User: The target is a YbaB/EbfC family nucleoid-associated protein from Thermacetogenium phaeum: MPDSEAYGLTQNFLRSLFKKLTGQLEGKVVAGSSSDGSVKVVLSGKLRVVEVRIEPAAAADKGRLEKLVEEAVDDALAGVMELIESEAGRLLGRPPQAGG

The starting binder is this antibody Fv: VH: QVQLQQSDAELVKPGASVKISCKASGYTFTYDSMHWAKQKPEQGLEWIGYIDPEDGDTKYNEKFKGKATLTADKSSSTAYMQLNSLTSEDSAVYFCKRSHFEHWGQGTTLTVSS VL: DIQMTQSPASLSVSVGETVTITCRASENPIYGGAWYQQKQGKSPQLLVYAGDLLADGVPSRFSGSGSGTQYSLKINSLQSEDFGSYYCQHSSNGPVTFGGGTRLEIK

Modelled complex:
Amino acid sequence: MPDSEAYGLTQNFLRSLFKKLTGQLEGKVVAGSSSDGSVKVVLSGKLRVVEVRIEPAAAADKGRLEKLVEEAVDDALAGVMELIESEAGRLLGRPPQAGG
Amino acid sequence: QVQLQQSDAELVKPGASVKISCKASGYTFTYDSMHWAKQKPEQGLEWIGYIDPEDGDTKYNEKFKGKATLTADKSSSTAYMQLNSLTSEDSAVYFCKRSHFEHWGQGTTLTVSS
Amino acid sequence: DIQMTQSPASLSVSVGETVTITCRASENPIYGGAWYQQKQGKSPQLLVYAGDLLADGVPSRFSGSGSGTQYSLKINSLQSEDFGSYYCQHSSNGPVTFGGGTRLEIK
Repeated sequence: MPDSEAYGLTQNFLRSLFKKLTGQLEGKVVAGSSSDGSVKVVLSGKLRVVEVRIEPAAAADKGRLEKLVEEAVDDALAGVMELIESEAGRLLGRPPQAGG
Repeated sequence: QVQLQQSDAELVKPGASVKISCKASGYTFTYDSMHWAKQKPEQGLEWIGYIDPEDGDTKYNEKFKGKATLTADKSSSTAYMQLNSLTSEDSAVYFCKRSHFEHWGQGTTLTVSS
Repeated sequence: DIQMTQSPASLSVSVGETVTITCRASENPIYGGAWYQQKQGKSPQLLVYAGDLLADGVPSRFSGSGSGTQYSLKINSLQSEDFGSYYCQHSSNGPVTFGGGTRLEIK
């Protein structure tokens, strides 16, 4: 088991790497869409919600809208995870991958 | 309603320094980085850098290192850009811009004149 | 570090025509590309971001496209209010780069 000094150094390294990674995501956003395209959610690399867009027809039925929002958010989160993974790979020398 | 209100136009002499402000309202100031850009008359936009108001971290275009210094005051929700050792090449309109979003300040015109 | 080539530098076209403005970057922006419109004496206004997503309130005659290091802004059925300057934006590894701009003049 590492001692408390080793844990502290490891935590500082991870915090520094995370800050560097999120800095590389500055100015990048990811859009996620519901399966029918009627709901879109845009996230930043800091996991901030930049925009939510809902077509009027999708808003007519609450239960349907809730499912479409879940789909769009899940899609956006998957896209952000791919972006983070790609940028982490660039820091370690791996070529970036196209999103997908 | 999000608003970025910049300080008034400045007329200064060569060699002086100036500090341009950008007051943010309508969102949580520390959540998003503030970017700065320069535009000379009838010319394109040039990125200067950004500041993360949460921790004061900055990133600069190499061209502006030593020329520009970015700071932020959390308590007043205001970002600042200081420009040093001014010359006529610094005469331009300067914009602040909220990262990731459509919000731009109205611009601050700087005129450096002998 | 990032080199940007925006073309054309200027256009003189008629209302109703279709125009395409292109940016080529030295590095893939990976979701960091955007397009802005700027009217004389005004702040830039976002048109397209995240590759092809129109900003709120932007007319559907505008569209963005492209992948990798090349991306384009297309304006179908040009209107008189579309004159002005257009800039692409690239964001990679934190730094931001703007294209040199395209001045669109209506004949």

Where do they meet?

Reply: The modelled site covers the target's Glu26–Lys28 loop, strand residues including Val29, Val42, Val50 and Glu51, loop residue Arg48, and helical residues including Lys19 and Arg90. H: and L: mark the binder's heavy and light chains, each numbered sequentially; unprefixed residues are the target's. All structures and effects on binding here come from computation, not experiment. Each variant is compared with the working design, the best so far.

User: What comes of H:tyrosine 31 to tryptophan with L:serine 92 to tryptophan?

Reply: A large predicted loss. H:Tyr31 originally lies against Arg48, while L:Ser92 grazes Lys28 and Arg90. The variant has no reliable pose. The bulky rings may crowd the interface, but neither can be blamed individually.

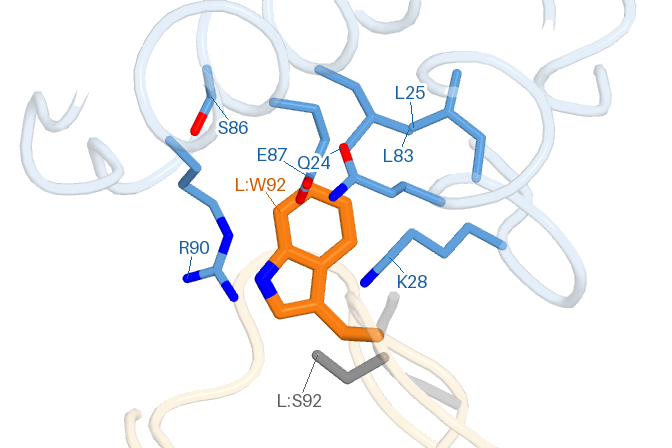
L:serine 92 to tryptophan, overlaid on the earlier pose near Lys28 and Arg90, with the old side chain gray, the new one orange and target residues blue. Here and below, any dashes link polar atoms that lie close in one sampled model; the discussion ignores those that don't recur across predictions.

User: And H:aspartate 57 to proline with L:glycine 94 to serine?

Reply: This ranks far lower. H:Asp57 rests against Lys19, and L:Gly94 brushes Gly23, Gln24 and Glu26; the new contacts are uncertain. Proline removes a negative charge and restricts the backbone, either of which could matter, though the edits are not separated.

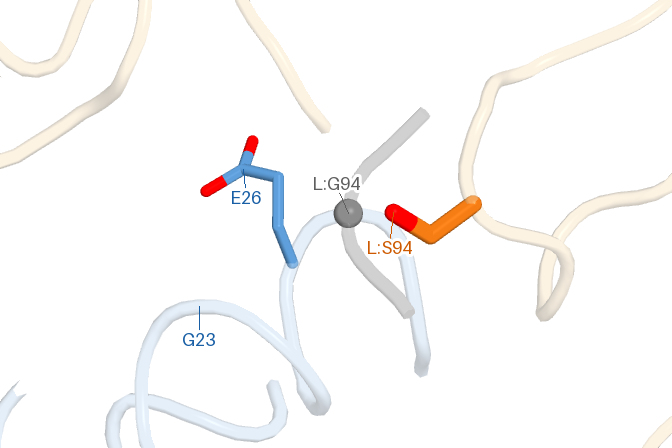
L:glycine 94 to serine, with Gly23 and Glu26.

User: What about L:serine 91 to alanine?

Reply: The ranking is essentially unchanged. Serine contacts Gly27 and hydrogen-bonds through its backbone to Lys28. Alanine only skims Glu26 and Lys28, while L:Tyr31 gains contact with Lys28. The hydroxyl seems dispensable, but the working design keeps serine.

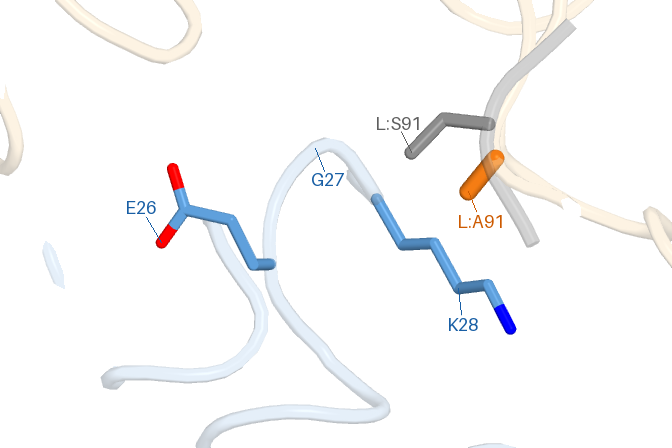
L:serine 91 to alanine, with Glu26, Gly27 and Lys28.

User: H:aspartate 32 to methionine?

Reply: The predicted loss is large, and the pose becomes uncertain. This CDR-H1 aspartate forms a salt bridge with Arg48. Uncharged methionine cannot, which suggests the charge pair helps anchor the heavy chain.

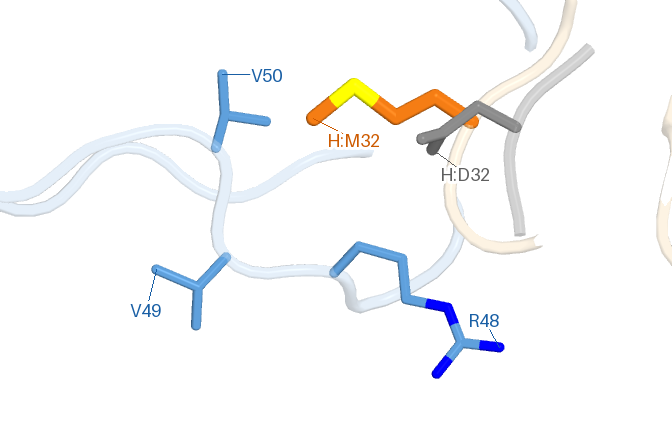
H:aspartate 32 to methionine, with Arg48, Val49 and Val50.

User: How does H:tyrosine 50 to arginine fare with L:leucine 54 to valine?

Reply: It ranks much lower. H:Tyr50 lies against Glu26, and the L:Leu54 backbone hydrogen-bonds to Arg53. Arginine might seem a natural partner for glutamate, yet no dependable pose emerges, and either edit could be responsible.

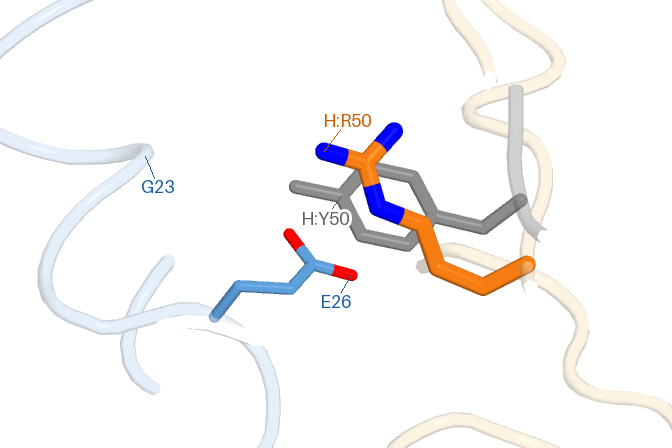
H:tyrosine 50 to arginine, with Gly23 and Glu26.

User: Take L:tyrosine 31 to glutamate with L:serine 91 to arginine.

Reply: Together they bring a large predicted loss. L:Tyr31 covers Val30 and Leu83, whereas glutamate meets Lys28 and hydrogen-bonds to the Val29 backbone. L:Arg91 keeps the Gly27 contact but exchanges serine's bond to Lys28 for one to the Gly27 backbone. H:His100 leaves Val29 and bonds to the Lys28 backbone. The new polar contacts apparently cannot replace the lost hydrophobic ones.

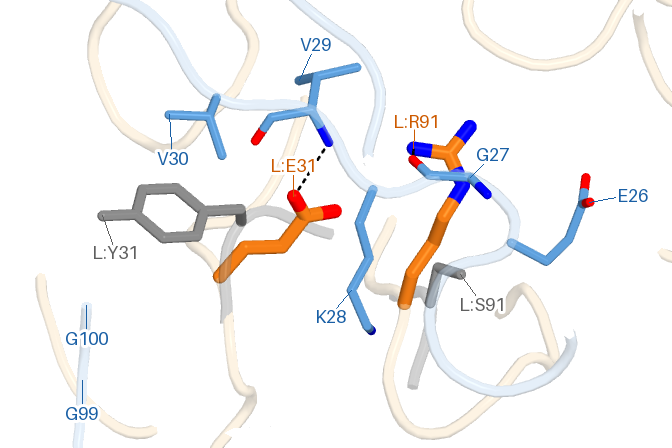
L:tyrosine 31 to glutamate and L:serine 91 to arginine, with Gly27, Lys28, Val29 and Val30.

User: What happens with L:tyrosine 49 to glycine?

Reply: The variant ranks far lower and cannot be placed with confidence. This framework tyrosine sets its ring against Val29 and Val42 and hydrogen-bonds to Glu51. Glycine offers neither ring nor hydroxyl, probably leaving that hydrophobic patch uncovered.

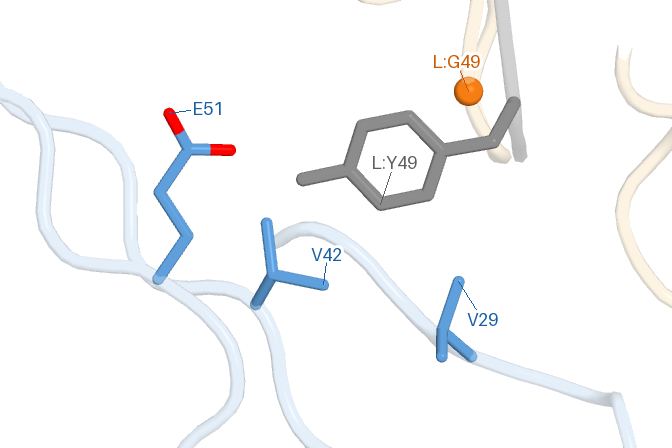
L:tyrosine 49 to glycine, overlaid on the earlier pose with Val29, Val42 and Glu51.

User: And L:serine 91 to glycine?

Reply: That is a predicted loss. Serine's contacts with Gly27 and Lys28 fade to a light touch, although L:Tyr31 picks up Gly79 and a hydrogen bond to Glu82. Since alanine is tolerated, a small side chain may help hold CDR-L3 in shape.

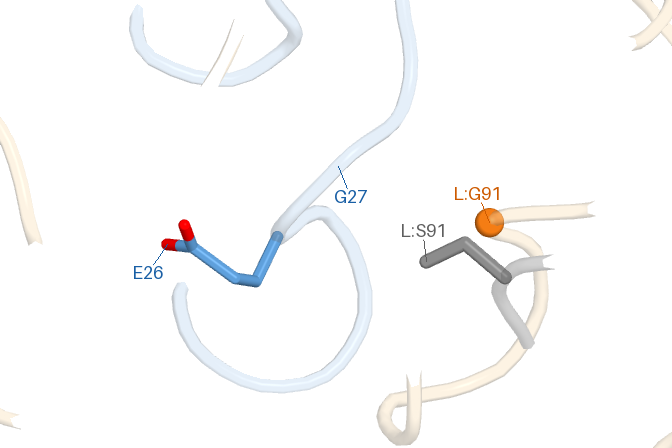
L:serine 91 to glycine, with Glu26 and Gly27.

User: L:glycine 32 to alanine?

Reply: It ranks lower. This CDR-L1 glycine just reaches Gly27 and Lys28, and alanine makes no lasting contact. So small a change in contacts does little to explain the drop.

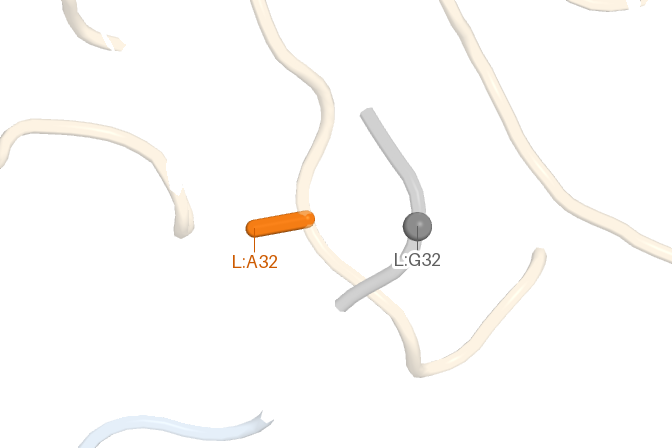
L:glycine 32 to alanine, with the old binder overlaid on the new pose and no target residue near enough to draw.

User: What does L:glycine 94 to threonine do?

Reply: It gives a predicted loss. The faint contacts with Gly23, Gln24 and Glu26 disappear, and L:Ser91 loses Gly27. Threonine's branching close to the backbone may sit poorly in this part of CDR-L3.

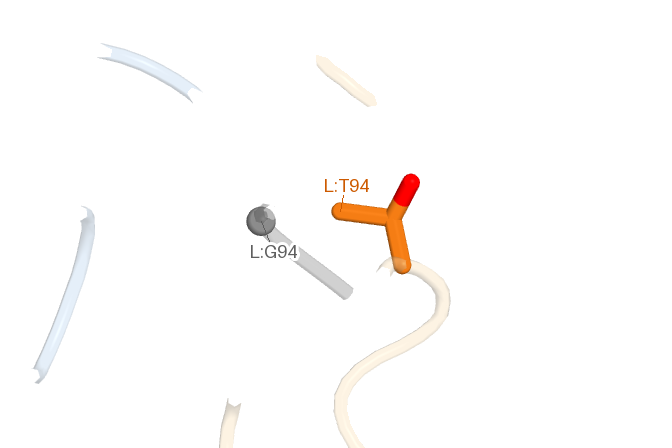
L:glycine 94 to threonine, with the old binder overlaid on the new pose and no target residue within drawing range.

User: How about H:histidine 100 to threonine with L:asparagine 93 to tyrosine?

Reply: The pair ranks far lower, with no trustworthy pose. H:His100 in CDR-H3 nestles among Gly27, Lys28, Val29 and Ser44, while L:Asn93 hydrogen-bonds to Arg90. Threonine may be too short to fill the histidine's place, but the tyrosine could also contribute.

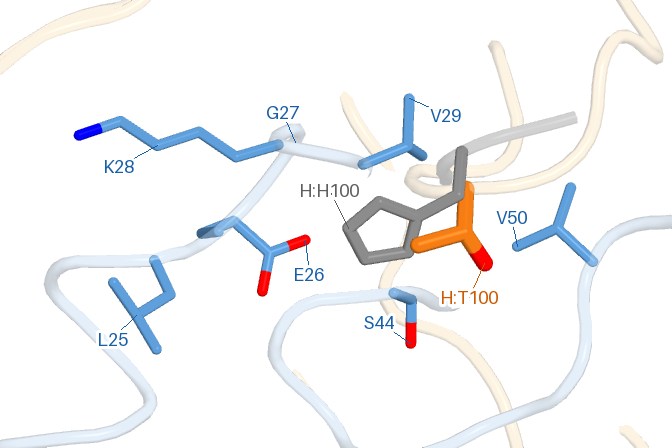
H:histidine 100 to threonine, with Gly27, Lys28, Val29, Ser44 and Val50.

User: And L:glutamate 27 to glutamine with L:glycine 94 to glutamine?

Reply: They rank about level with the working design, which stays as it is. The salt bridge from L:Glu27 to Arg90 goes, as does L:Ser91's contact with Gly27. In return, L:Gln94 hydrogen-bonds to the Glu26 backbone and H:Asp57 forms a salt bridge with Lys19. These changes may offset each other, and they show that L:94 need not be glycine.

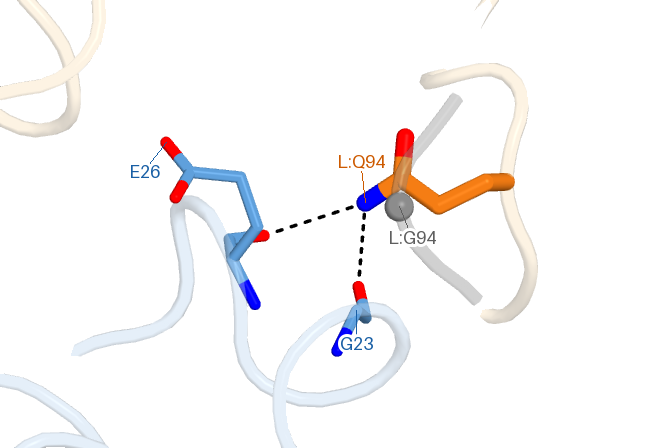
L:glycine 94 to glutamine, with Gly23 and Glu26.

User: What about L:glycine 32 to serine?

Reply: This is a predicted gain, and it joins the working design. Like glycine, serine only brushes Gly27 and Lys28, but L:Tyr49 now also reaches Val50. Because alanine ranks lower, the hydroxyl may favor a subtly different fit, though no hydrogen bond from it to the target appears.

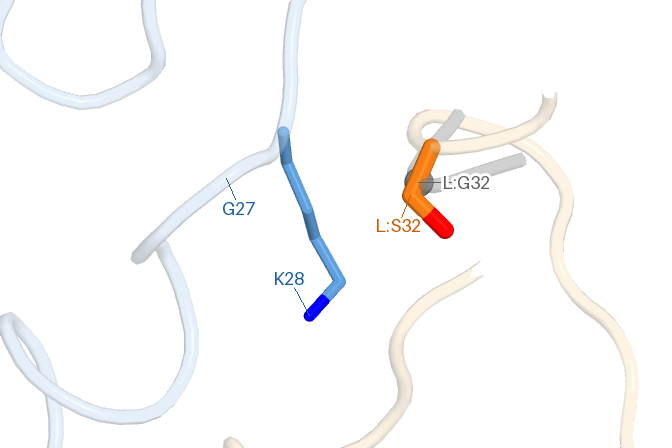
L:glycine 32 to serine, with Gly27 and Lys28.

User: H:aspartate 32 to tyrosine with L:tyrosine 49 to methionine?

Reply: A large predicted loss follows. H:Tyr32 leans on Arg48 and hydrogen-bonds to the Val49 backbone, but the salt bridge is gone. L:Met49 touches Glu51, giving up the hydrogen bond and the contacts with Val29, Val42 and Val50. H:His100 gains Val50 and H:Phe101 gains Val29, yet H:Ser99 loses its bond to Glu26, and H:Glu102 sits near the like-charged Glu51. Both edits plausibly contribute.

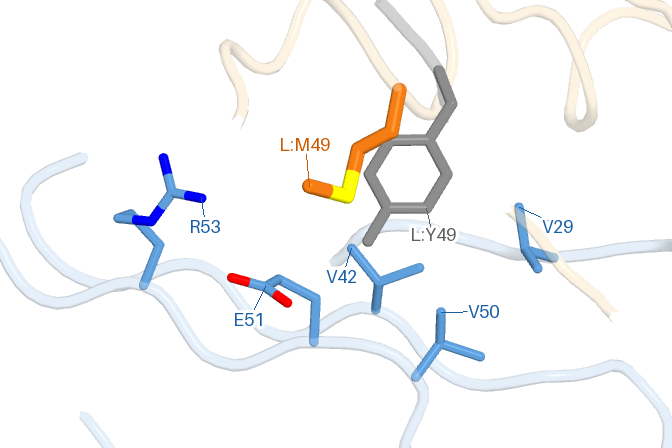
L:tyrosine 49 to methionine, with Val29, Val42, Val50 and Glu51.

User: And L:tyrosine 49 to alanine alone?

Reply: It ranks far lower. Alanine keeps no steady hold on the valines or Glu51. Together with the glycine and methionine variants, this points to a need for tyrosine's broad ring, its hydroxyl or both.

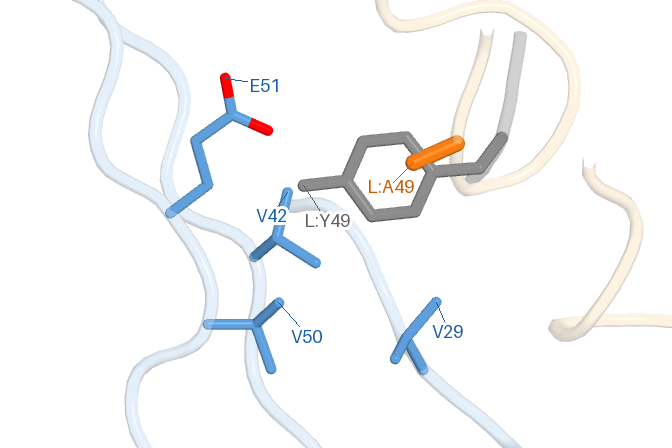
L:tyrosine 49 to alanine, with Val29, Val42, Val50 and Glu51.

User: What comes of H:serine 33 to asparagine with H:glutamate 102 to arginine?

Reply: The variant ranks higher, and both edits enter the working design. H:Asn33 keeps serine's hydrogen bond to Glu26 and fits more snugly against it. Relative to the preceding working design, H:Asp52 gains a salt bridge with Lys19, and H:Asp57 gains contact with the same lysine. Neither residue at H:102 steadily touches the target, although arginine might ease longer-range repulsion from Glu51. The credit cannot be divided.

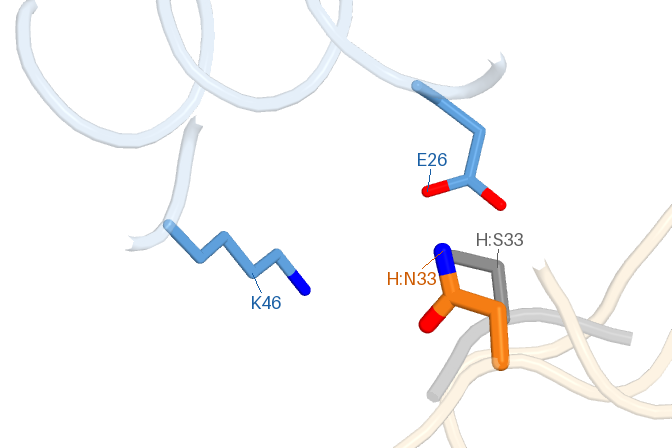
H:serine 33 to asparagine, with Glu26 and Lys46.

User: Which design is best overall?

Reply: The one combining L:glycine 32 to serine, H:serine 33 to asparagine and H:glutamate 102 to arginine. It ranks far higher than the start and has a confidently predicted interface: VH: QVQLQQSDAELVKPGASVKISCKASGYTFTYDNMHWAKQKPEQGLEWIGYIDPEDGDTKYNEKFKGKATLTADKSSSTAYMQLNSLTSEDSAVYFCKRSHFRHWGQGTTLTVSS VL: DIQMTQSPASLSVSVGETVTITCRASENPIYSGAWYQQKQGKSPQLLVYAGDLLADGVPSRFSGSGSGTQYSLKINSLQSEDFGSYYCQHSSNGPVTFGGGTRLEIK

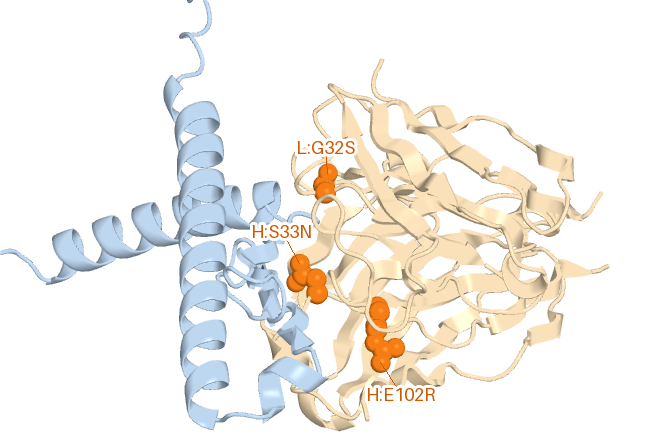
The whole final complex, with the target pale blue, the binder pale orange and side chains that differ from the start as orange spheres.

User: So what does this target want from a binder?

Reply: The predictions most clearly favor tyrosine at L:49, spanning Val29, Val42, Val50 and Glu51, and aspartate at H:32, opposite Arg48. Around Glu26, the best model places hydrogen-bonding partners H:Asn33, H:His35 and H:Ser99 alongside the H:Tyr50 ring, while aspartates at H:52, H:55 and H:57 meet Lys19. H:His100 and H:Phe101 add cover over the strand valines, and L:Tyr31 covers Val30 and Leu83. Support for these latter positions comes only from modelled contacts or paired edits.

Near the Glu26–Lys28 loop, the predictions favor serine at L:32 and serine or alanine at L:91. They disfavor alanine at L:32, glycine at L:91 and threonine at L:94, and more strongly disfavor shrinking L:Tyr49 or removing the charge at H:32. Trading an aromatic contact for a possible charge pair also fares poorly in the combinations tried.